# Editing a helical minibinder against an EVE domain-containing protein

The target was an EVE domain-containing protein from Micrococcales: MPARLGGTPLRRGKLTSMDSVATPSRSDAHWLLPINPAAHAEHQPDDWRTRSDATAVWAAIGRSQPLERWCLRSGYRTMRAGDVIWAYLAVRQEVCAFGRVRAVVEADGAWFVDVTWDEHATRALNRSPVARGRFGQVPMSTCRARATAVEVLCCAMEDLL

The starting design was a 63-residue minibinder: MVDFKNMDEEEFQEYVNEVDDKLEASGLSADVRIALQIIALKLYKSGNYEGLESLIELMKEFQ

All structures and binding outcomes here were computed predictions of the interface, and none was checked by experiment.

The site was made largely of target loops. A stretch from Gly136 to Cys143 offered exposed backbone for hydrogen bonding and the nonpolar side chains of Val138 and Met140, while Arg73, Arg77 and Arg146 supplied positive charge.

The starting binder met these arginines with acidic residues in and just before helix 1: Asp8 and Glu10 paired with Arg77, Glu9 with Arg73, and Asp20, Asp21 and Glu24 with Arg146. Its Gln13 and Gln37 hydrogen-bonded to the target backbone, and helix 2 laid mostly nonpolar side chains against Val138 and Met140. Each round made one edit to the best binder so far, called the parent.

## Round 1: Asn17→Asp

Asn17→Asp left the design a weaker predicted binder. On helix 1, Asn17 had only grazed target Gln137, Arg144 and Arg146. The aspartate hydrogen-bonded to Gln137 and lay against Arg146, but binder Gln13 traded its packing with target Met140 and a hydrogen bond to Ser141 for a bond to the Val138 backbone. That disturbance may have outweighed the local gains.

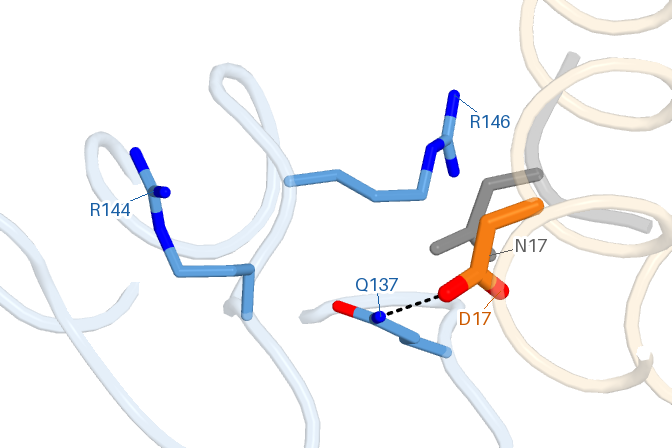
Asn17→Asp, with the old side chain in gray, the new one in orange, and target Gln137, Arg144 and Arg146 in blue. Throughout, dashed lines are the polar contacts of just the one model drawn; the text goes by what most predictions agree on, which may be fewer bonds.

## Round 2: Lys45→Gly

Given Lys45→Gly, the variant was expected to fall far short of the parent in binding. Lys45, on helix 2, had sat near the like charge of target Arg73 while resting against Met140. With glycine, the binder could not be placed reliably. Any relief from repulsion was probably small beside the loss of packing and glycine's tendency to loosen a helix.

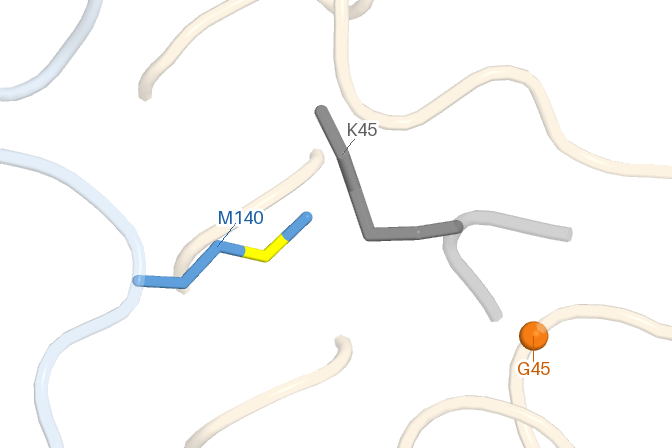
Lys45→Gly near target Met140, with the variant laid onto the parent's pose.

## Round 3: Asn17→Glu

Variant Asn17→Glu behaved in the model as a severely compromised binder. No dependable arrangement of the complex emerged, so there were no new contacts to compare with asparagine's light ones. Having target Arg144 and Arg146 nearby was evidently not enough to make an acid welcome.

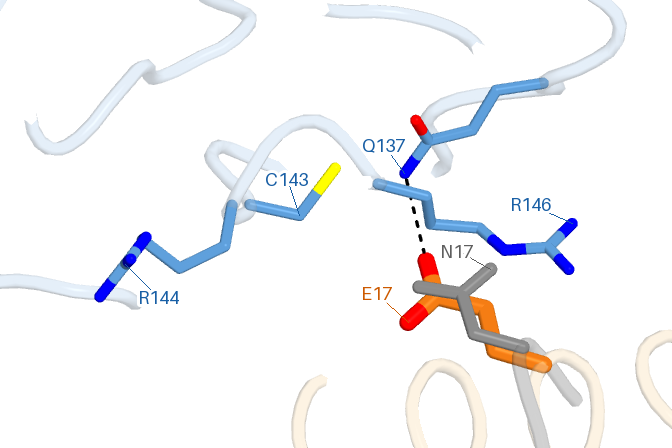
Asn17→Glu with target Gln137, Cys143, Arg144 and Arg146.

## Round 4: Ile34→His

With Ile34→His included, the binder was predicted to underperform the parent badly. Ile34 had nestled from helix 2 against target Arg132, Gly136 and Val138, whereas the variant's position on the target was uncertain. A flat, polar imidazole was probably a poor substitute for a branched hydrocarbon on this patch.

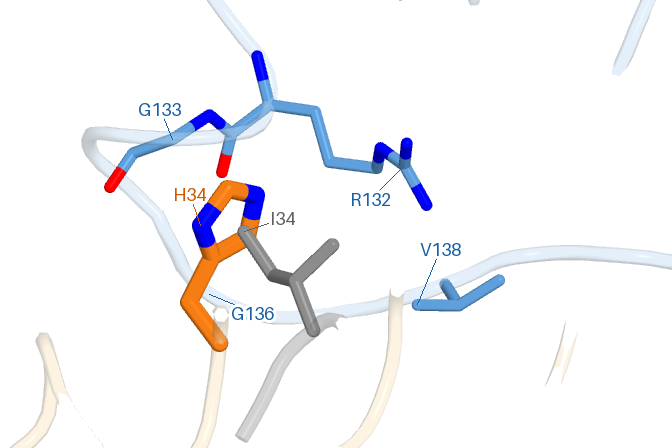
Ile34→His beside target Arg132, Gly133, Gly136 and Val138.

## Round 5: Asp20→Tyr

Once Asp20→Tyr was built in, the binder was modelled as a looser partner for the target. Asp20, on helix 1, had formed a salt bridge with target Arg146, and the neutral tyrosine found no lasting contact. Binder Glu24 also lost its bridge to that arginine. Binder Glu10 gained contact with target Ser74, and binder Arg33 no longer sat close to Arg146, but apparently neither change made up for the lost charge pairing.

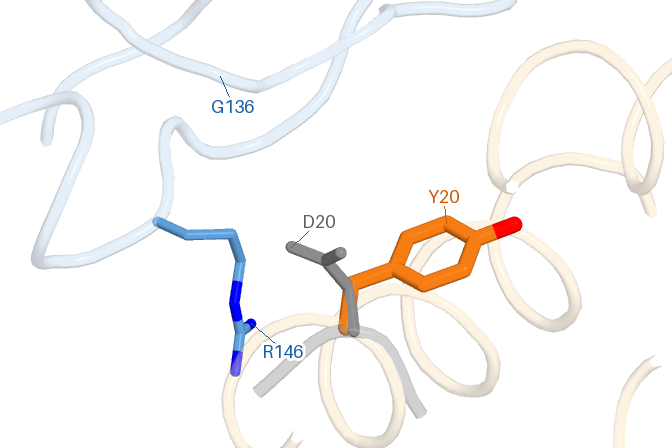
Asp20→Tyr with target Gly136 and Arg146.

## Round 6: Ala30→Ile

Relative to the parent, Ala30→Ile was predicted to favor complex formation. The small alanine on helix 2 had scarcely reached target Gly133. Isoleucine extended to Arg134 and Gly136, although binder Ile34 lost its contact with target Val138. Glycine leaves the backbone accessible, and a larger nonpolar side chain plausibly helped by covering that surface. This variant became the parent.

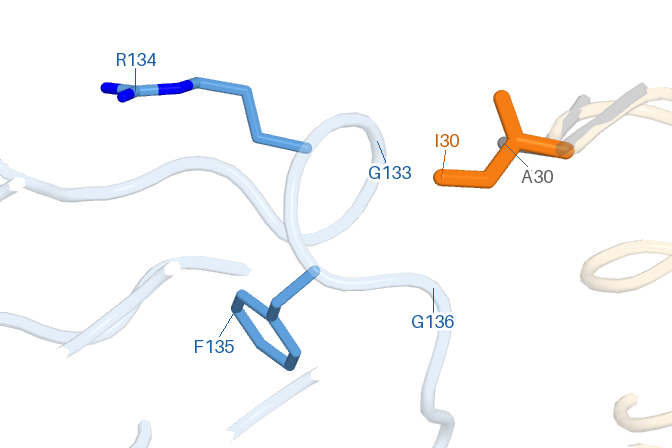
Ala30→Ile beside target Gly133, Arg134, Phe135 and Gly136.

## Round 7: Gln13→His

Gln13→His made the binder much weaker than its new parent in the prediction. From helix 1, Gln13 had hydrogen-bonded to the backbone of target Met140 and Ser141 and to the serine's side chain. Histidine fitted against Met140, Ser141 and Cys143 but kept only the bond to Met140. A rigid ring probably could not reproduce the geometry of the flexible amide, and a new bond from binder Glu10 to target Thr78 did not compensate.

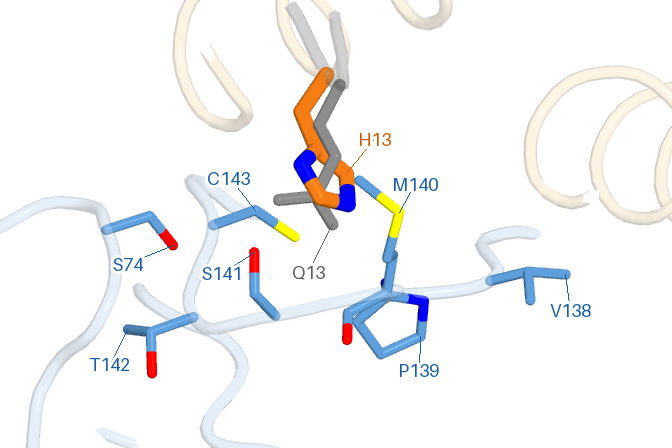
Gln13→His with target Ser74 and the stretch from Val138 to Cys143.

## Round 8: Asn17→Thr

With Asn17→Thr, binding was expected to fall well below the parent's. Threonine, like asparagine, only brushed target Gln137 and Arg146. The clearer losses lay farther along helix 1: Asp20 stopped packing against target Arg146, and Glu24 lost both its salt bridge to Arg146 and its contact with Thr148. Threonine branches close to the backbone and may have unsettled this part of the helix.

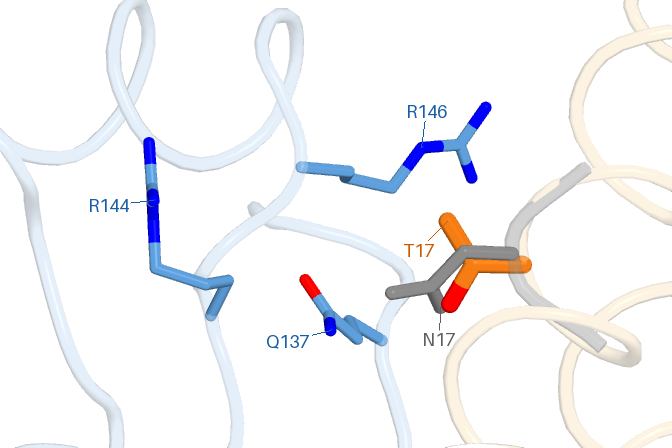
Asn17→Thr near target Gln137, Arg144 and Arg146.

## Round 9: Ile30→Asp

Variant Ile30→Asp came out of the computation as a greatly impaired binder. Where isoleucine had covered target Arg134 and Gly136, aspartate yielded no trustworthy complex. The position seemed to call for nonpolar bulk despite the neighboring arginine, perhaps because a carboxylate is costly to strip of water.

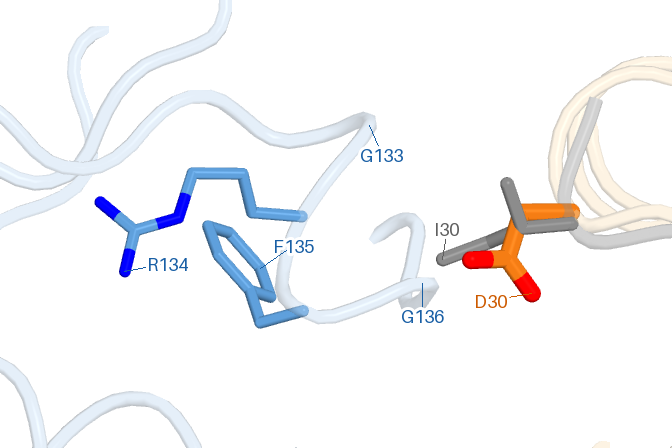
Ile30→Asp with target Gly133, Arg134, Phe135 and Gly136.

## Round 10: Ile38→Leu

Carrying Ile38→Leu, the binder was predicted to track the parent closely. Both isomers reached from helix 2 to target Val138, which suggested that this hydrophobic contact did not depend on where the side chain branched. The parent kept Ile38.

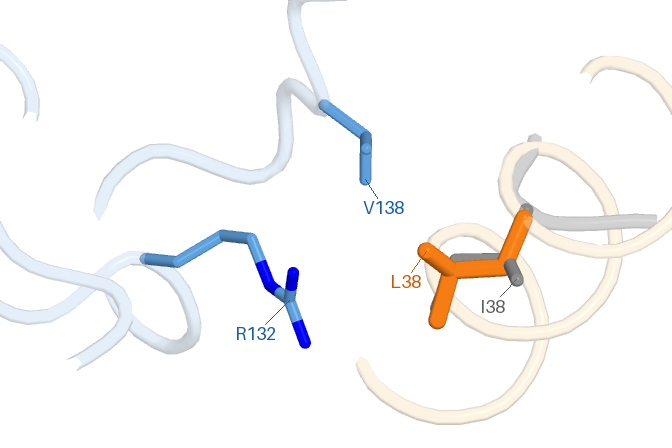
Ile38→Leu beside target Arg132 and Val138.

## Round 11: Gln13→Tyr

Introducing Gln13→Tyr gave the target a far looser predicted partner. Tyrosine preserved the backbone hydrogen bonds to target Met140 and Ser141, but lost the bond to the serine's side chain and the packing with Met140. Binder Glu9 also let go of target Arg73 and Met140, and Glu10 of the Gly75 backbone. New contacts from binder Glu10 to target Thr78 and binder Lys42 to Met140 did not offset this. Like histidine, tyrosine seemed unable to match glutamine's fit around Ser141.

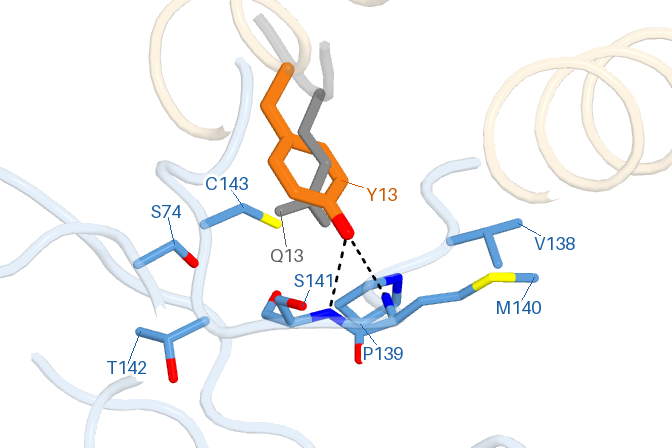
Gln13→Tyr with target Ser74 and the stretch from Val138 to Cys143.

## Round 12: Leu41→Asn

Compared with the parent, Leu41→Asn appeared in the model to promote complex formation. Leu41, on helix 2, had leaned on target Val138 and Met140. Asparagine stayed against Met140 and hydrogen-bonded to the Val138 backbone, while binder Phe12 gained contact with Met140 and Ile34 returned to Val138. Replacing leucine may have let the surrounding surfaces settle together better, though the contacts did not show which gain mattered. The edit was carried forward alongside Ile30.

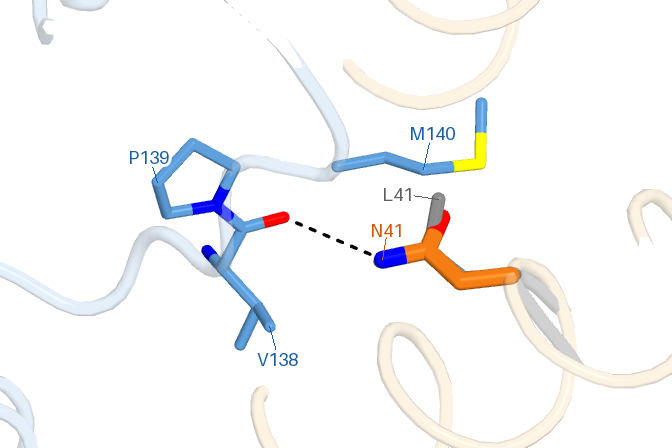
Leu41→Asn beside target Val138, Pro139 and Met140.

## Round 13: Asn41→Phe

Asn41→Phe left predicted binding much weaker than the updated parent's. The ring touched target Val138 and Met140 but could not supply the backbone hydrogen bond. Binder Asp8 lost its salt bridge with target Arg77, and Glu9 and Gln13 lost bonds to target Ser141, despite new packing at target Ser74 and Pro139. The bulky ring probably nudged helix 1 out of alignment with its polar partners.

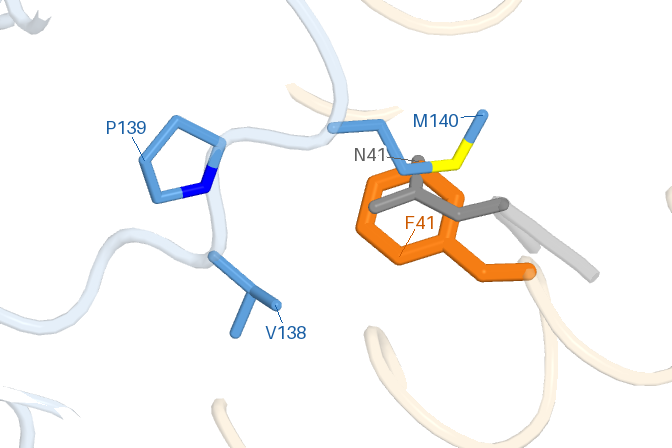
Asn41→Phe with target Val138, Pro139 and Met140.

## Round 14: Ile38→Trp

Given Ile38→Trp, the variant was expected to bind far less well than the parent. Tryptophan kept the contact with target Val138 and also reached Met140, as did binder Lys42. Meanwhile binder Glu9 lost its hold on target Arg73, Met140 and Ser141. Again, a large aromatic group on helix 2 seemed to be accommodated at the expense of helix 1.

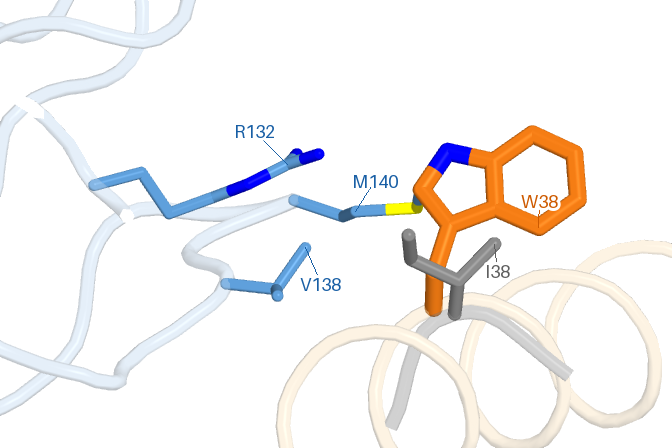
Ile38→Trp near target Arg132, Val138 and Met140.

## Round 15: Asn41→Ile

Variant Asn41→Ile was modelled as roughly equivalent to the parent. Isoleucine gave up the hydrogen bond to the target backbone and sat against Val138 and Met140, with no changes elsewhere. That bond therefore appeared dispensable, and shape may have mattered more than polarity. Leucine had touched the same residues, so the contacts did not explain why isoleucine matched asparagine when leucine had not. Asn41 stayed.

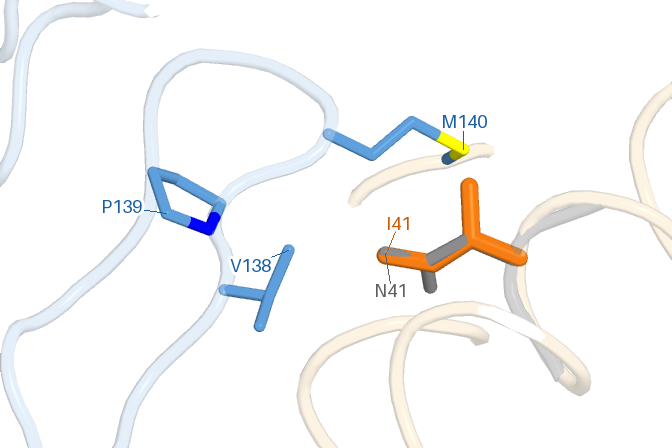
Asn41→Ile beside target Val138, Pro139 and Met140.

## Round 16: Asn17→Asp

When Asn17→Asp was included alongside Ile30 and Asn41, the binder was predicted to lag far behind the parent. This time aspartate merely skimmed target Gln137, Arg144 and Arg146, as asparagine had. Binder Ile34 gained contact with target Gly133, but Asp8 lost its bridge to target Arg77 and Gln13 a bond to Ser141. The Gln13 loss echoed round 1, suggesting that the harm was indirect.

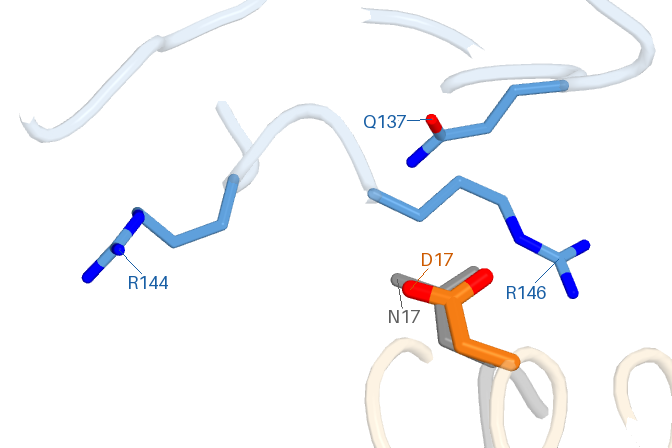
Asn17→Asp with target Gln137, Arg144 and Arg146.

## Round 17: Ile38→Val

With Ile38→Val built in, the target was predicted to find the binder an essentially unchanged partner. Valine, one carbon smaller, still met target Val138. Together with the leucine and tryptophan results, this implied that a modest aliphatic side chain was sufficient here. The edit was not kept.

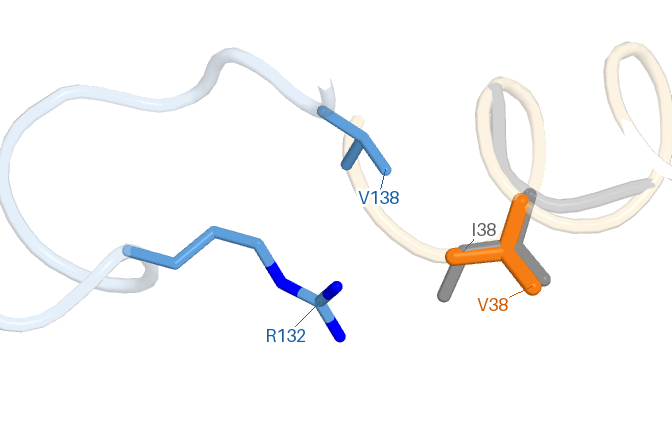
Ile38→Val near target Arg132 and Val138.

## Round 18: Glu9→Asp

Relative to the parent, Glu9→Asp seemed to leave computed complex formation about the same. The shorter acid, near the start of helix 1, retained the salt bridge to target Arg73, the contact with Met140 and the hydrogen bond to Ser141. The carboxylate apparently reached its partners at either length. The parent retained Glu9.

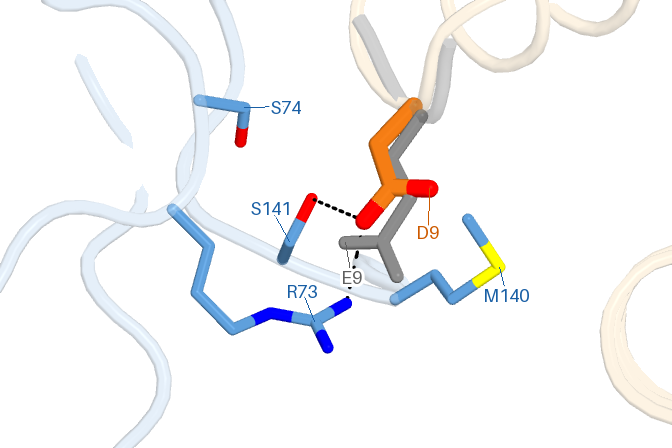
Glu9→Asp with target Arg73, Ser74, Met140 and Ser141.

## Round 19: Phe12→Val

Phe12→Val left the design about as good a predicted binder as the parent. Phe12 had reached from helix 1 to target Met140, whereas valine made no consistent contact. Binder Glu9 lost its bond to target Ser141, and Asp20 and Glu24 their bridges to Arg146, while Glu10 gained contact with target Ser74. The contacts did not explain why these losses cost so little. Phe12 was retained.

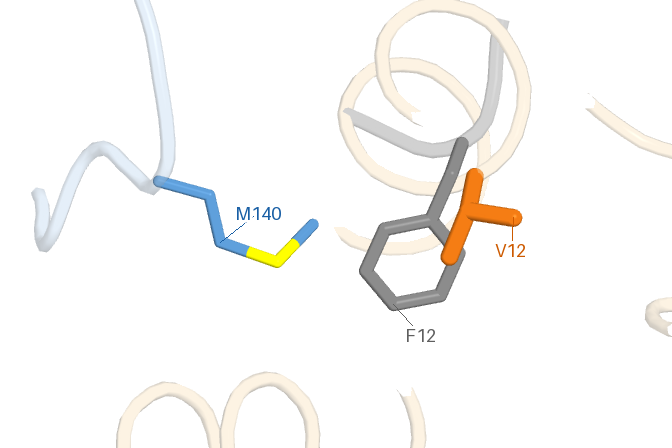
Phe12→Val beside target Met140.

## The final design: Ala30→Ile/Leu41→Asn

The best design carried Ala30→Ile/Leu41→Asn, both on helix 2. It was predicted to bind far better than the starting design, and its interface was modelled with confidence.

Its sequence was: MVDFKNMDEEEFQEYVNEVDDKLEASGLSIDVRIALQIIANKLYKSGNYEGLESLIELMKEFQ

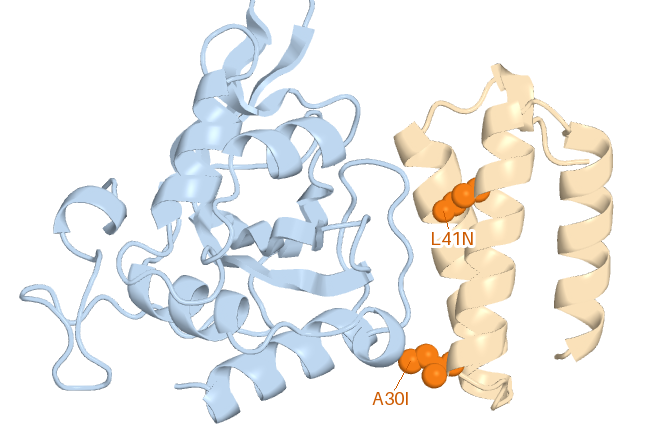
The final complex, with the target in pale blue, the binder in pale orange, and the side chains changed by Ala30→Ile/Leu41→Asn as orange spheres.

## What this target wanted from a binder

Along binder helix 2, the predictions favored medium-sized side chains fitted to the target from Arg132 to Met140: isoleucine at 30 and 34, isoleucine, leucine or valine at 38, and asparagine or isoleucine at 41. Lys45 was much preferred to glycine. Gln37 bonded to the target backbone and Tyr44 lay against Met140, but neither was varied.

On the helix 1 side, the predictions favored Gln13 for hydrogen bonding to target Met140 and Ser141, and Asn17 over every replacement tried, despite its faint contacts. Acids at binder positions 8, 9, 10, 20, 21 and 24 met the target's arginines. Of these, only 9 and 20 were edited: either acid served at 9, and aspartate outdid tyrosine at 20. Position 12 tolerated valine.

The changes to avoid, by these predictions, were aromatic rings at binder positions 13, 20, 34, 38 and 41, acids at 17 and 30, threonine at 17 and glycine at 45. Several of these made new contacts while disrupting others farther away, so the favored side chains were those that fitted their own patch and left the polar contacts of helix 1 in place.